The target is a Fido domain-containing protein from Burkholderiales, and the sequence here may be just one domain of it. The site is a largely helical face with flanking loops, and the binder is a nanobody.

Target sequence: MNLFCVEPDALLLLHEESLGEQGANSGPCDDALLEAALSHPLHLAVARPVDIADVAAAYACGILRYRPFAVGNERVALLAMGLFLYLNDWRLEAPPQEAADVIWQTSAAILDEPGLANWVRSYL

Starting nanobody: QVQLVESGGGLVQPGGSLRLSCAASGSTGISLSMGWYRQAPGKQRELVAHISSGGLTYYADSVKGRFTISRDNAKNTVYLQMNSLKPEDTAVYYCNERSARLDDDGFLDFDSYDSWGQGTQVTVSS

A model of the two together, with the target as the first chain:
Amino acid sequence: MNLFCVEPDALLLLHEESLGEQGANSGPCDDALLEAALSHPLHLAVARPVDIADVAAAYACGILRYRPFAVGNERVALLAMGLFLYLNDWRLEAPPQEAADVIWQTSAAILDEPGLANWVRSYL
Amino acid sequence: QVQLVESGGGLVQPGGSLRLSCAASGSTGISLSMGWYRQAPGKQRELVAHISSGGLTYYADSVKGRFTISRDNAKNTVYLQMNSLKPEDTAVYYCNERSARLDDDGFLDFDSYDSWGQGTQVTVSS
């Protein structure tokens, strides 16, 4: 599967934009943790057959696991998932509040990574 | 709206070279990648090469080793150096920019930021 990947710089810029008025002093990103988080989907794809929804969920879960940002990791997880789908010509057609809610459930370990992937798949 | 202006196309003999350029203006989001697609008559548009804002490149197998993509982020301009051209490279070449922005609530705005130029013809013929 030939997929465009989410790059750290794109997420850093989107995160910075999302924090504009409210988060100018949110603190630095831990670059090593961000690279680790973004490596998770790549390792998953090498390890076993995956579809687009599996990889999208892995992007979110990588961010939620490694938490590379001082604030807003849940928002970045949602952005990474959505950006990955957009880069690969898919649109997540879910209501934005529902998407935010499933990311929160995943962050709280109520929903696991396969469950998040199934949710993504239901909206593709 | 984003405006993409291609230049550098033309008629060239097999084995020749051309350099395409594409300047983007009016971008309102975060540029994710710029690239070149091509479409020969009766065929679907295909990706030729792209370069991410971080400099990561991709090439179609049919052009690998012959084409080189590069980007000047300060000028928001992408270039495609095409060497060892073959008749099979004959097509209209389209510049593309993919960008992203957030809506007022901080979610990705999926209104299209996938922008296309009007195309430049490349013809490889003896």

Both the structures and the outcomes are computed, so every statement about binding is a prediction from a modeled interface. Numbering runs sequentially along each chain, without an antibody scheme. Mutated positions belong to the nanobody, and the residues they contact belong to the target.

The first step changes three CDR3 residues: L to Y at position 102, L to W at position 108 and D to G at position 109. L102 rests against target L14, E17 and S18, L108 covers L79, G82 and L83, and D109 has no stable partner. Predicted affinity rises, and this becomes the working design. Y102 makes a backbone hydrogen bond to E17 and reaches E21, W108 settles among L78, M81, G82, L92, A99 and W119, and G109 grazes L79. The pose shifts, losing backbone hydrogen bonds to R75 and Y86. Burying the large indole may outweigh those losses, though the mutations share the credit.

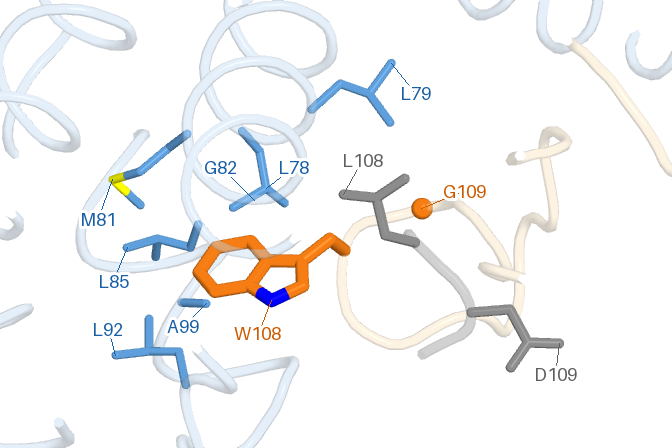
L to W at position 108 and D to G at position 109 near target L78, M81, G82 and L92, with old side chains gray, new ones orange and target residues blue. These views use one predicted model apiece and draw its polar contacts as dashes; the description keeps to bonds found in a majority of the models.

Next come I to F at position 30, S to V at position 53 and R to K at position 101. I30 lies against target L13 and L14, S53 hydrogen bonds to E7, and R101 only brushes L14 and E17. The set is predicted to be strongly deleterious and is dropped. No reliable binding mode emerges. Valine cannot replace serine's hydroxyl, but that is only one possible cause.

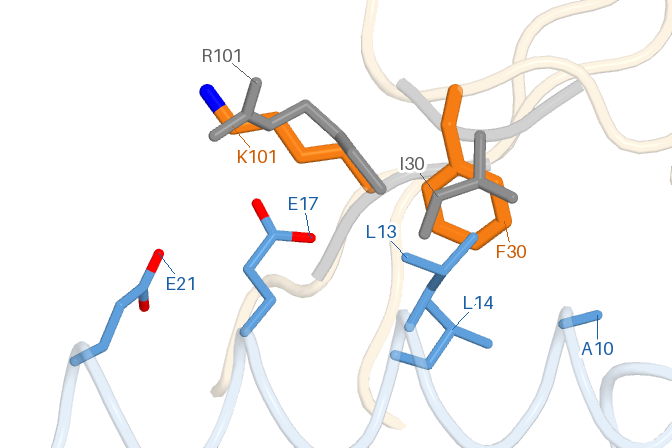
I to F at position 30 and R to K at position 101, near target L13, L14 and E17.

Step three combines I to M at position 30, Y to A at position 58 and Y to H at position 102. I30 contacts the same leucines, Y58 contacts target N2 and F4 and bonds to the C5 backbone, and Y102 sits along E17, S18 and E21. Predicted affinity falls sharply, so the working design stands. The placement is uncertain, though removing the Y58 ring plausibly contributes.

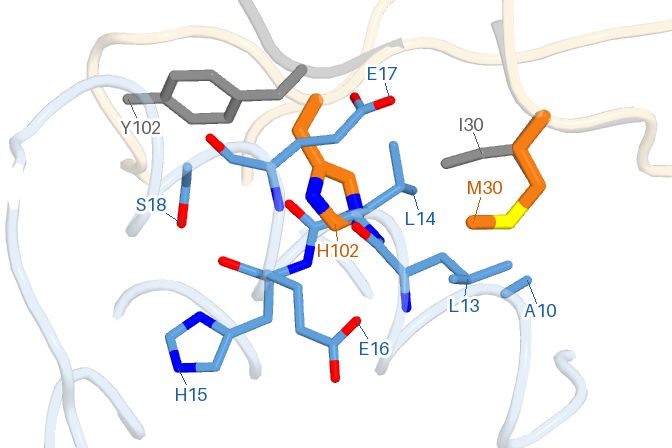
Y to H at position 102 and I to M at position 30, overlaid on the earlier pose near target L13, L14, E17 and S18.

The fourth step tries L to D at position 56, Y to L at position 102 and F to R at position 110. L56 skims target E7, Y102 lies by E17, and F110 covers L79, G82, L83 and Y86. This is predicted to be very deleterious and is discarded. Without a dependable model, one can only suspect the charge introduced against F110's greasy patch.

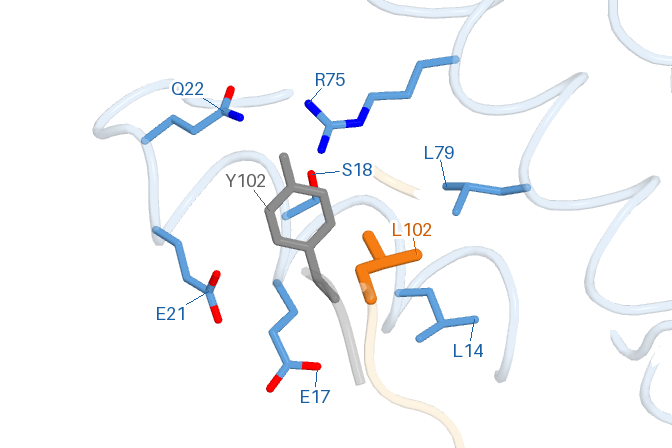
Y to L at position 102, near target E17, S18 and E21.

Then S to W at position 112 replaces a small residue that touches target Y86. Predicted affinity falls steeply, and serine stays. The complex is poorly defined, perhaps because the indole is hard to accommodate here.

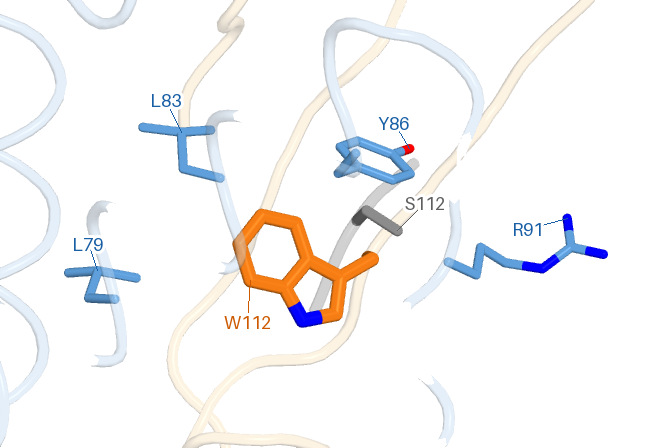
S to W at position 112, near target L83 and Y86.

Step six is R to G at position 98. The arginine leans on target Y86, hydrogen bonds to the Y86 and L87 backbone, and forms a salt bridge with D89. A large predicted loss rules the mutation out. No convincing pose remains, probably because glycine supplies none of that polar anchoring and also loosens the base of CDR3.

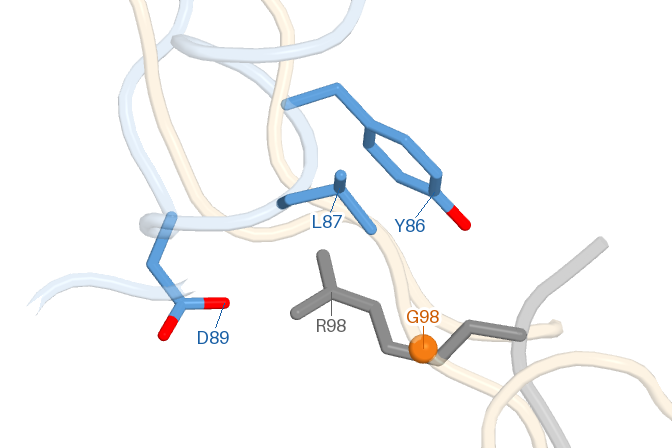
R to G at position 98, overlaid on the earlier pose beside target Y86, L87 and D89.

Step seven brings I to F at position 30, R to Y at position 101 and G to I at position 109. I30 sits on target L13 and L14, while R101 is marginally in contact with L14 and E17, and G109 with L79. The trio is predicted to be highly deleterious and is set aside. Its binding mode is unresolved, so contacts cannot explain why.

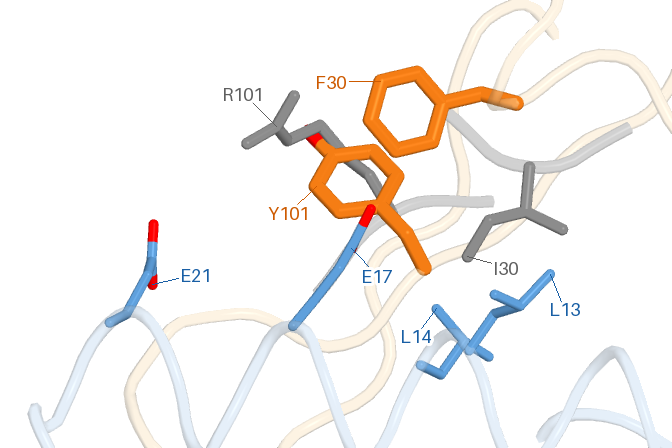
I to F at position 30 and R to Y at position 101, overlaid on the earlier pose near target L13, L14 and E17.

In CDR2, G to R at position 54 alters a residue whose backbone hydrogen bonds to target E7. The mutation is predicted to be beneficial and joins the working design. Arginine keeps the bond and lays its side chain along E7 and P8. The added surface, with a positive charge in an acidic neighborhood, likely accounts for the gain.

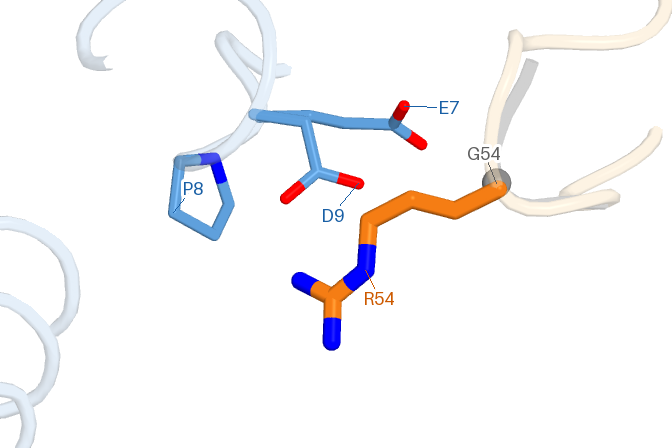
G to R at position 54, beside target E7, P8 and D9.

Step nine is F to Y at position 110, where the ring contacts target L79, G82, L83 and Y86. Predicted affinity falls a long way, and phenylalanine is retained. Tyrosine gains a hydrogen bond to the G82 backbone but loses Y86. Presumably the new bond does not repay burying a hydroxyl and disturbing the fit.

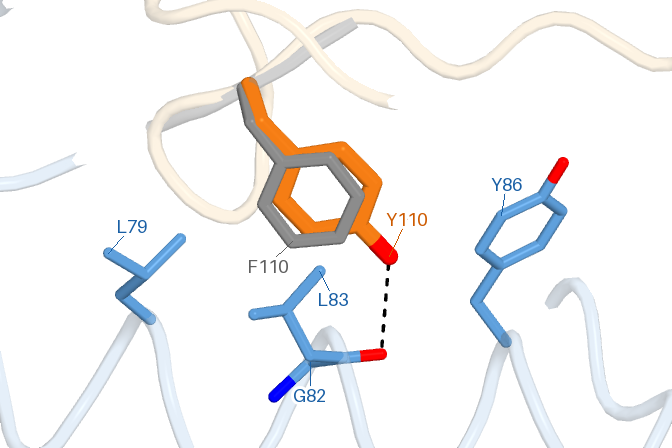
F to Y at position 110, among target L79, G82, L83 and Y86.

The next step makes I to M at position 30, H to I at position 50 and L to E at position 56. I30 touches target L13, L14 and E17, H50 rests on F4, and L56 grazes E7. Together they are predicted to be severely deleterious and are not kept. There is no trustworthy pose, although repulsion between E56 and the target's E7 is conceivable.

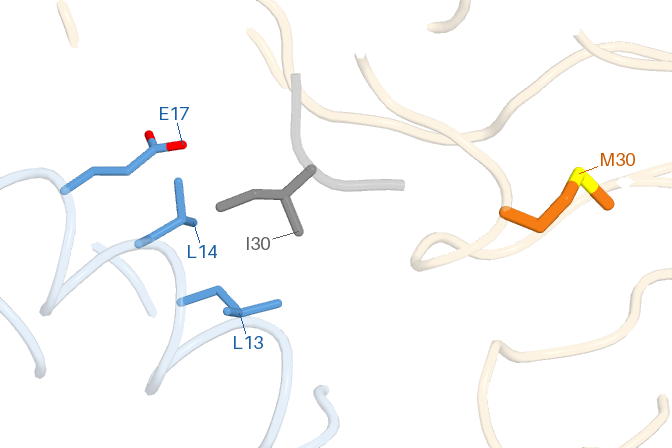
I to M at position 30, overlaid on the earlier pose near target L13, L14 and E17.

With S to Y at position 33, the residue replaced has only faint contact with target L87. Predicted affinity falls, leaving the working design unchanged. Yet the tyrosine contacts F4 and L87 and bonds to the C5 backbone. These contacts don't explain the loss, and they show that more contact need not mean a better prediction.

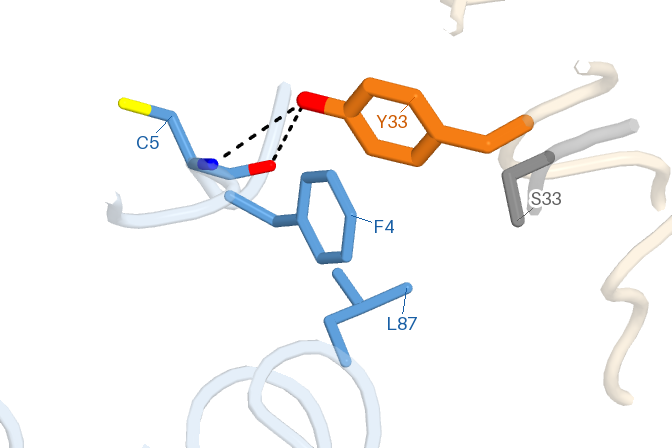
S to Y at position 33, near target F4, C5 and L87.

Step twelve joins S to K at position 52, F to M at position 107 and S to F at position 112. S52 hydrogen bonds to target E7, F107 spreads over L92, A94, P95, P96, A99 and W119, and S112 touches Y86. The combination is predicted to be deleterious and is rejected. K52 forms a salt bridge with E7 and F112 reaches L79, G82, L83 and Y86, but M107 touches only L92, E93 and A94. The pose also moves, separating the nanobody's R54 from E7, so the losses seem to outweigh the gains.

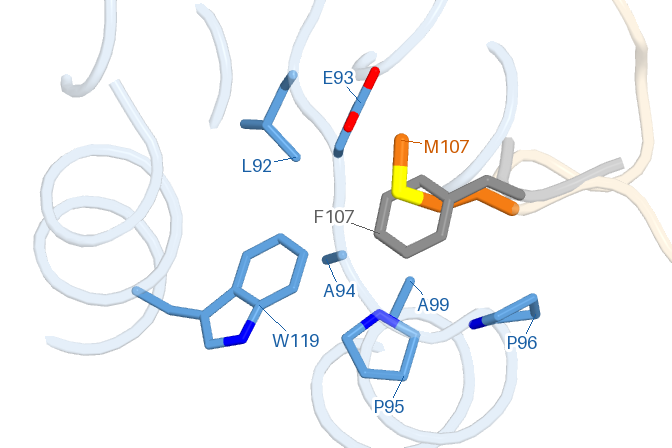
F to M at position 107, near target L92, A94, P96 and W119.

After that come R to F at position 54, R to A at position 101 and Y to W at position 102. R54 lies along target E7 and P8, R101 skims L14 and E17, and Y102 contacts E17, S18, E21 and now R75. Predicted affinity falls heavily, and none is adopted. The model is too uncertain to assign blame, though two positive charges disappear near acidic residues.

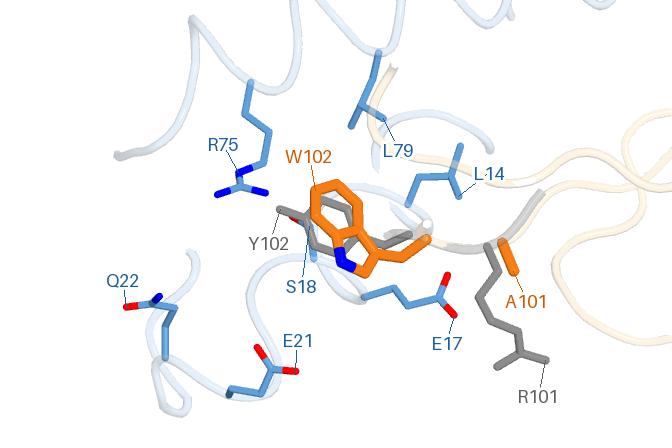
Y to W at position 102 and R to A at position 101, near target E17, E21 and R75.

Step fourteen is Y to L at position 102 alone, replacing a residue that hydrogen bonds to target E17 and R75. The reversion is predicted to be deleterious, so tyrosine remains. Leucine contacts L14, E17, S18 and L79 without either bond, and the nanobody's W108 loses M81, G82 and L85. Tyrosine appears both to suit this polar edge and to help seat the loop.

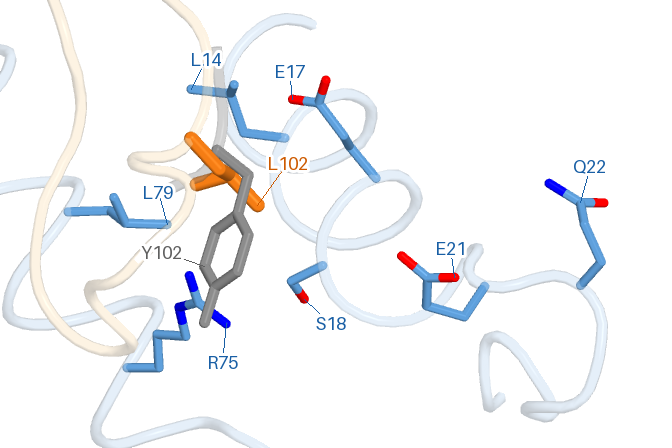
Y to L at position 102, near target L14, E17, R75 and L79.

S to I at position 112 again replaces the serine beside target Y86. Predicted affinity falls drastically, and the mutation is abandoned. No credible arrangement is found. Since W, F and I all appear in losing variants, a small polar residue may fit best, although F was not tried alone.

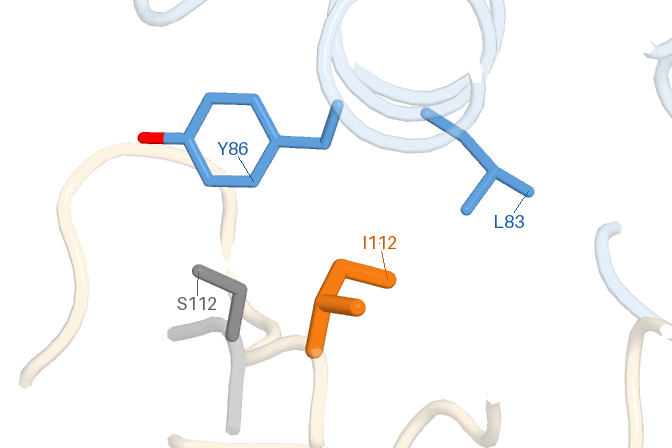
S to I at position 112, beside target L83 and Y86.

Step sixteen makes L to K at position 56, A to V at position 100 and F to Y at position 107. L56 brushes target E7, A100 touches L14, and F107 covers the patch around L92, P96 and W119. The set is predicted to be beneficial and becomes the working design. K56 stays peripheral, V100 extends to L83 and Y86, and Y107 relocates to G82 and R91, bonding to the L92 backbone. Fuller hydrophobic packing and the new bond are plausible reasons, but neither is isolated.

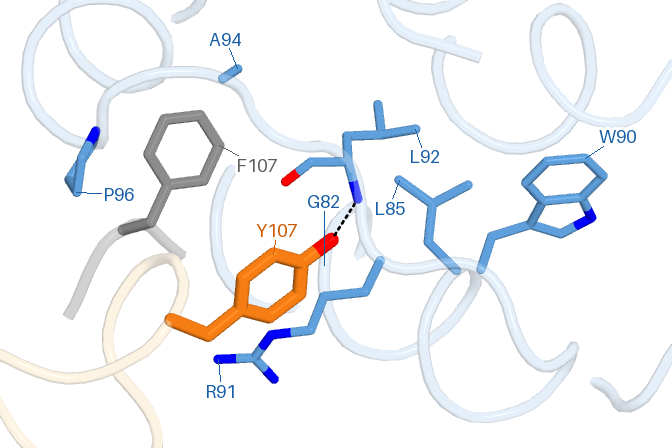
F to Y at position 107, near target G82, R91 and L92.

Then come L to V at position 32, Y to I at position 59 and S to R at position 99. L32 contacts target L83, Y86 and L87, the Y59 backbone bonds to N2, and S99 grazes Y86. Predicted affinity falls, so these are left out. V32 no longer reaches Y86, I59 loses the bond, R99 adds little, and the nanobody's V100 slips off L83. Thinner packing around these leucines may be responsible.

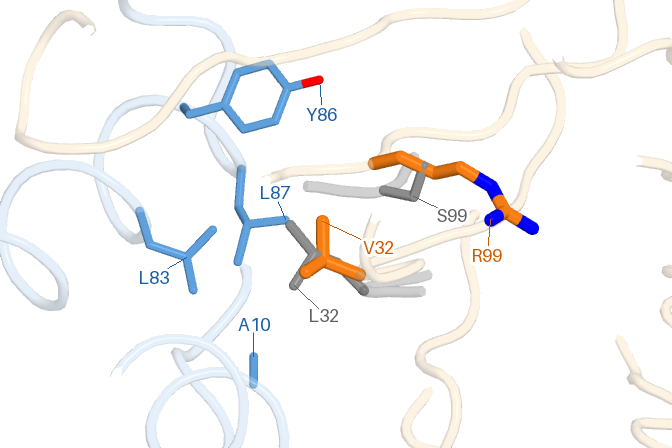
L to V at position 32 and S to R at position 99, near target L83, Y86 and L87.

The best design overall comes from step sixteen and carries R54, K56, V100, Y102, Y107, W108 and G109. Its predicted affinity is far above the start's, with moderate confidence in the modeled interface.

Final nanobody: QVQLVESGGGLVQPGGSLRLSCAASGSTGISLSMGWYRQAPGKQRELVAHISSRGKTYYADSVKGRFTISRDNAKNTVYLQMNSLKPEDTAVYYCNERSVRYDDDGYWGFDSYDSWGQGTQVTVSS

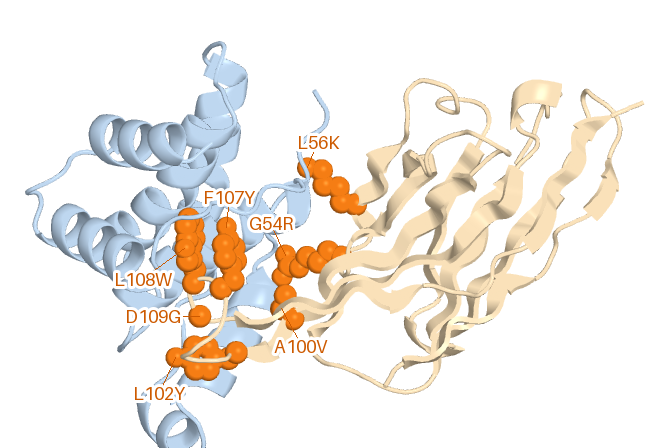
The final complex, with the target pale blue, the nanobody pale orange and side chains that differ from the start as orange spheres.

For this target, the predictions favor a hydrophobic center with polar anchors around it. The center uses W108 near target M81, L92 and W119, F110 over L79, G82, L83 and Y86, and aliphatic side chains at 30, 32 and 100. At the edges, single mutations support R98 by target D89, R54 by the acidic E7 region, and Y102 by E17 and R75. Support for Y107, V100, W108, K56 and G109 comes only from combinations. The predictions disfavor a hydroxyl on the ring at 110, tyrosine at 33, bulky hydrophobic residues at 112, and giving up the polar anchors at 98 and 102.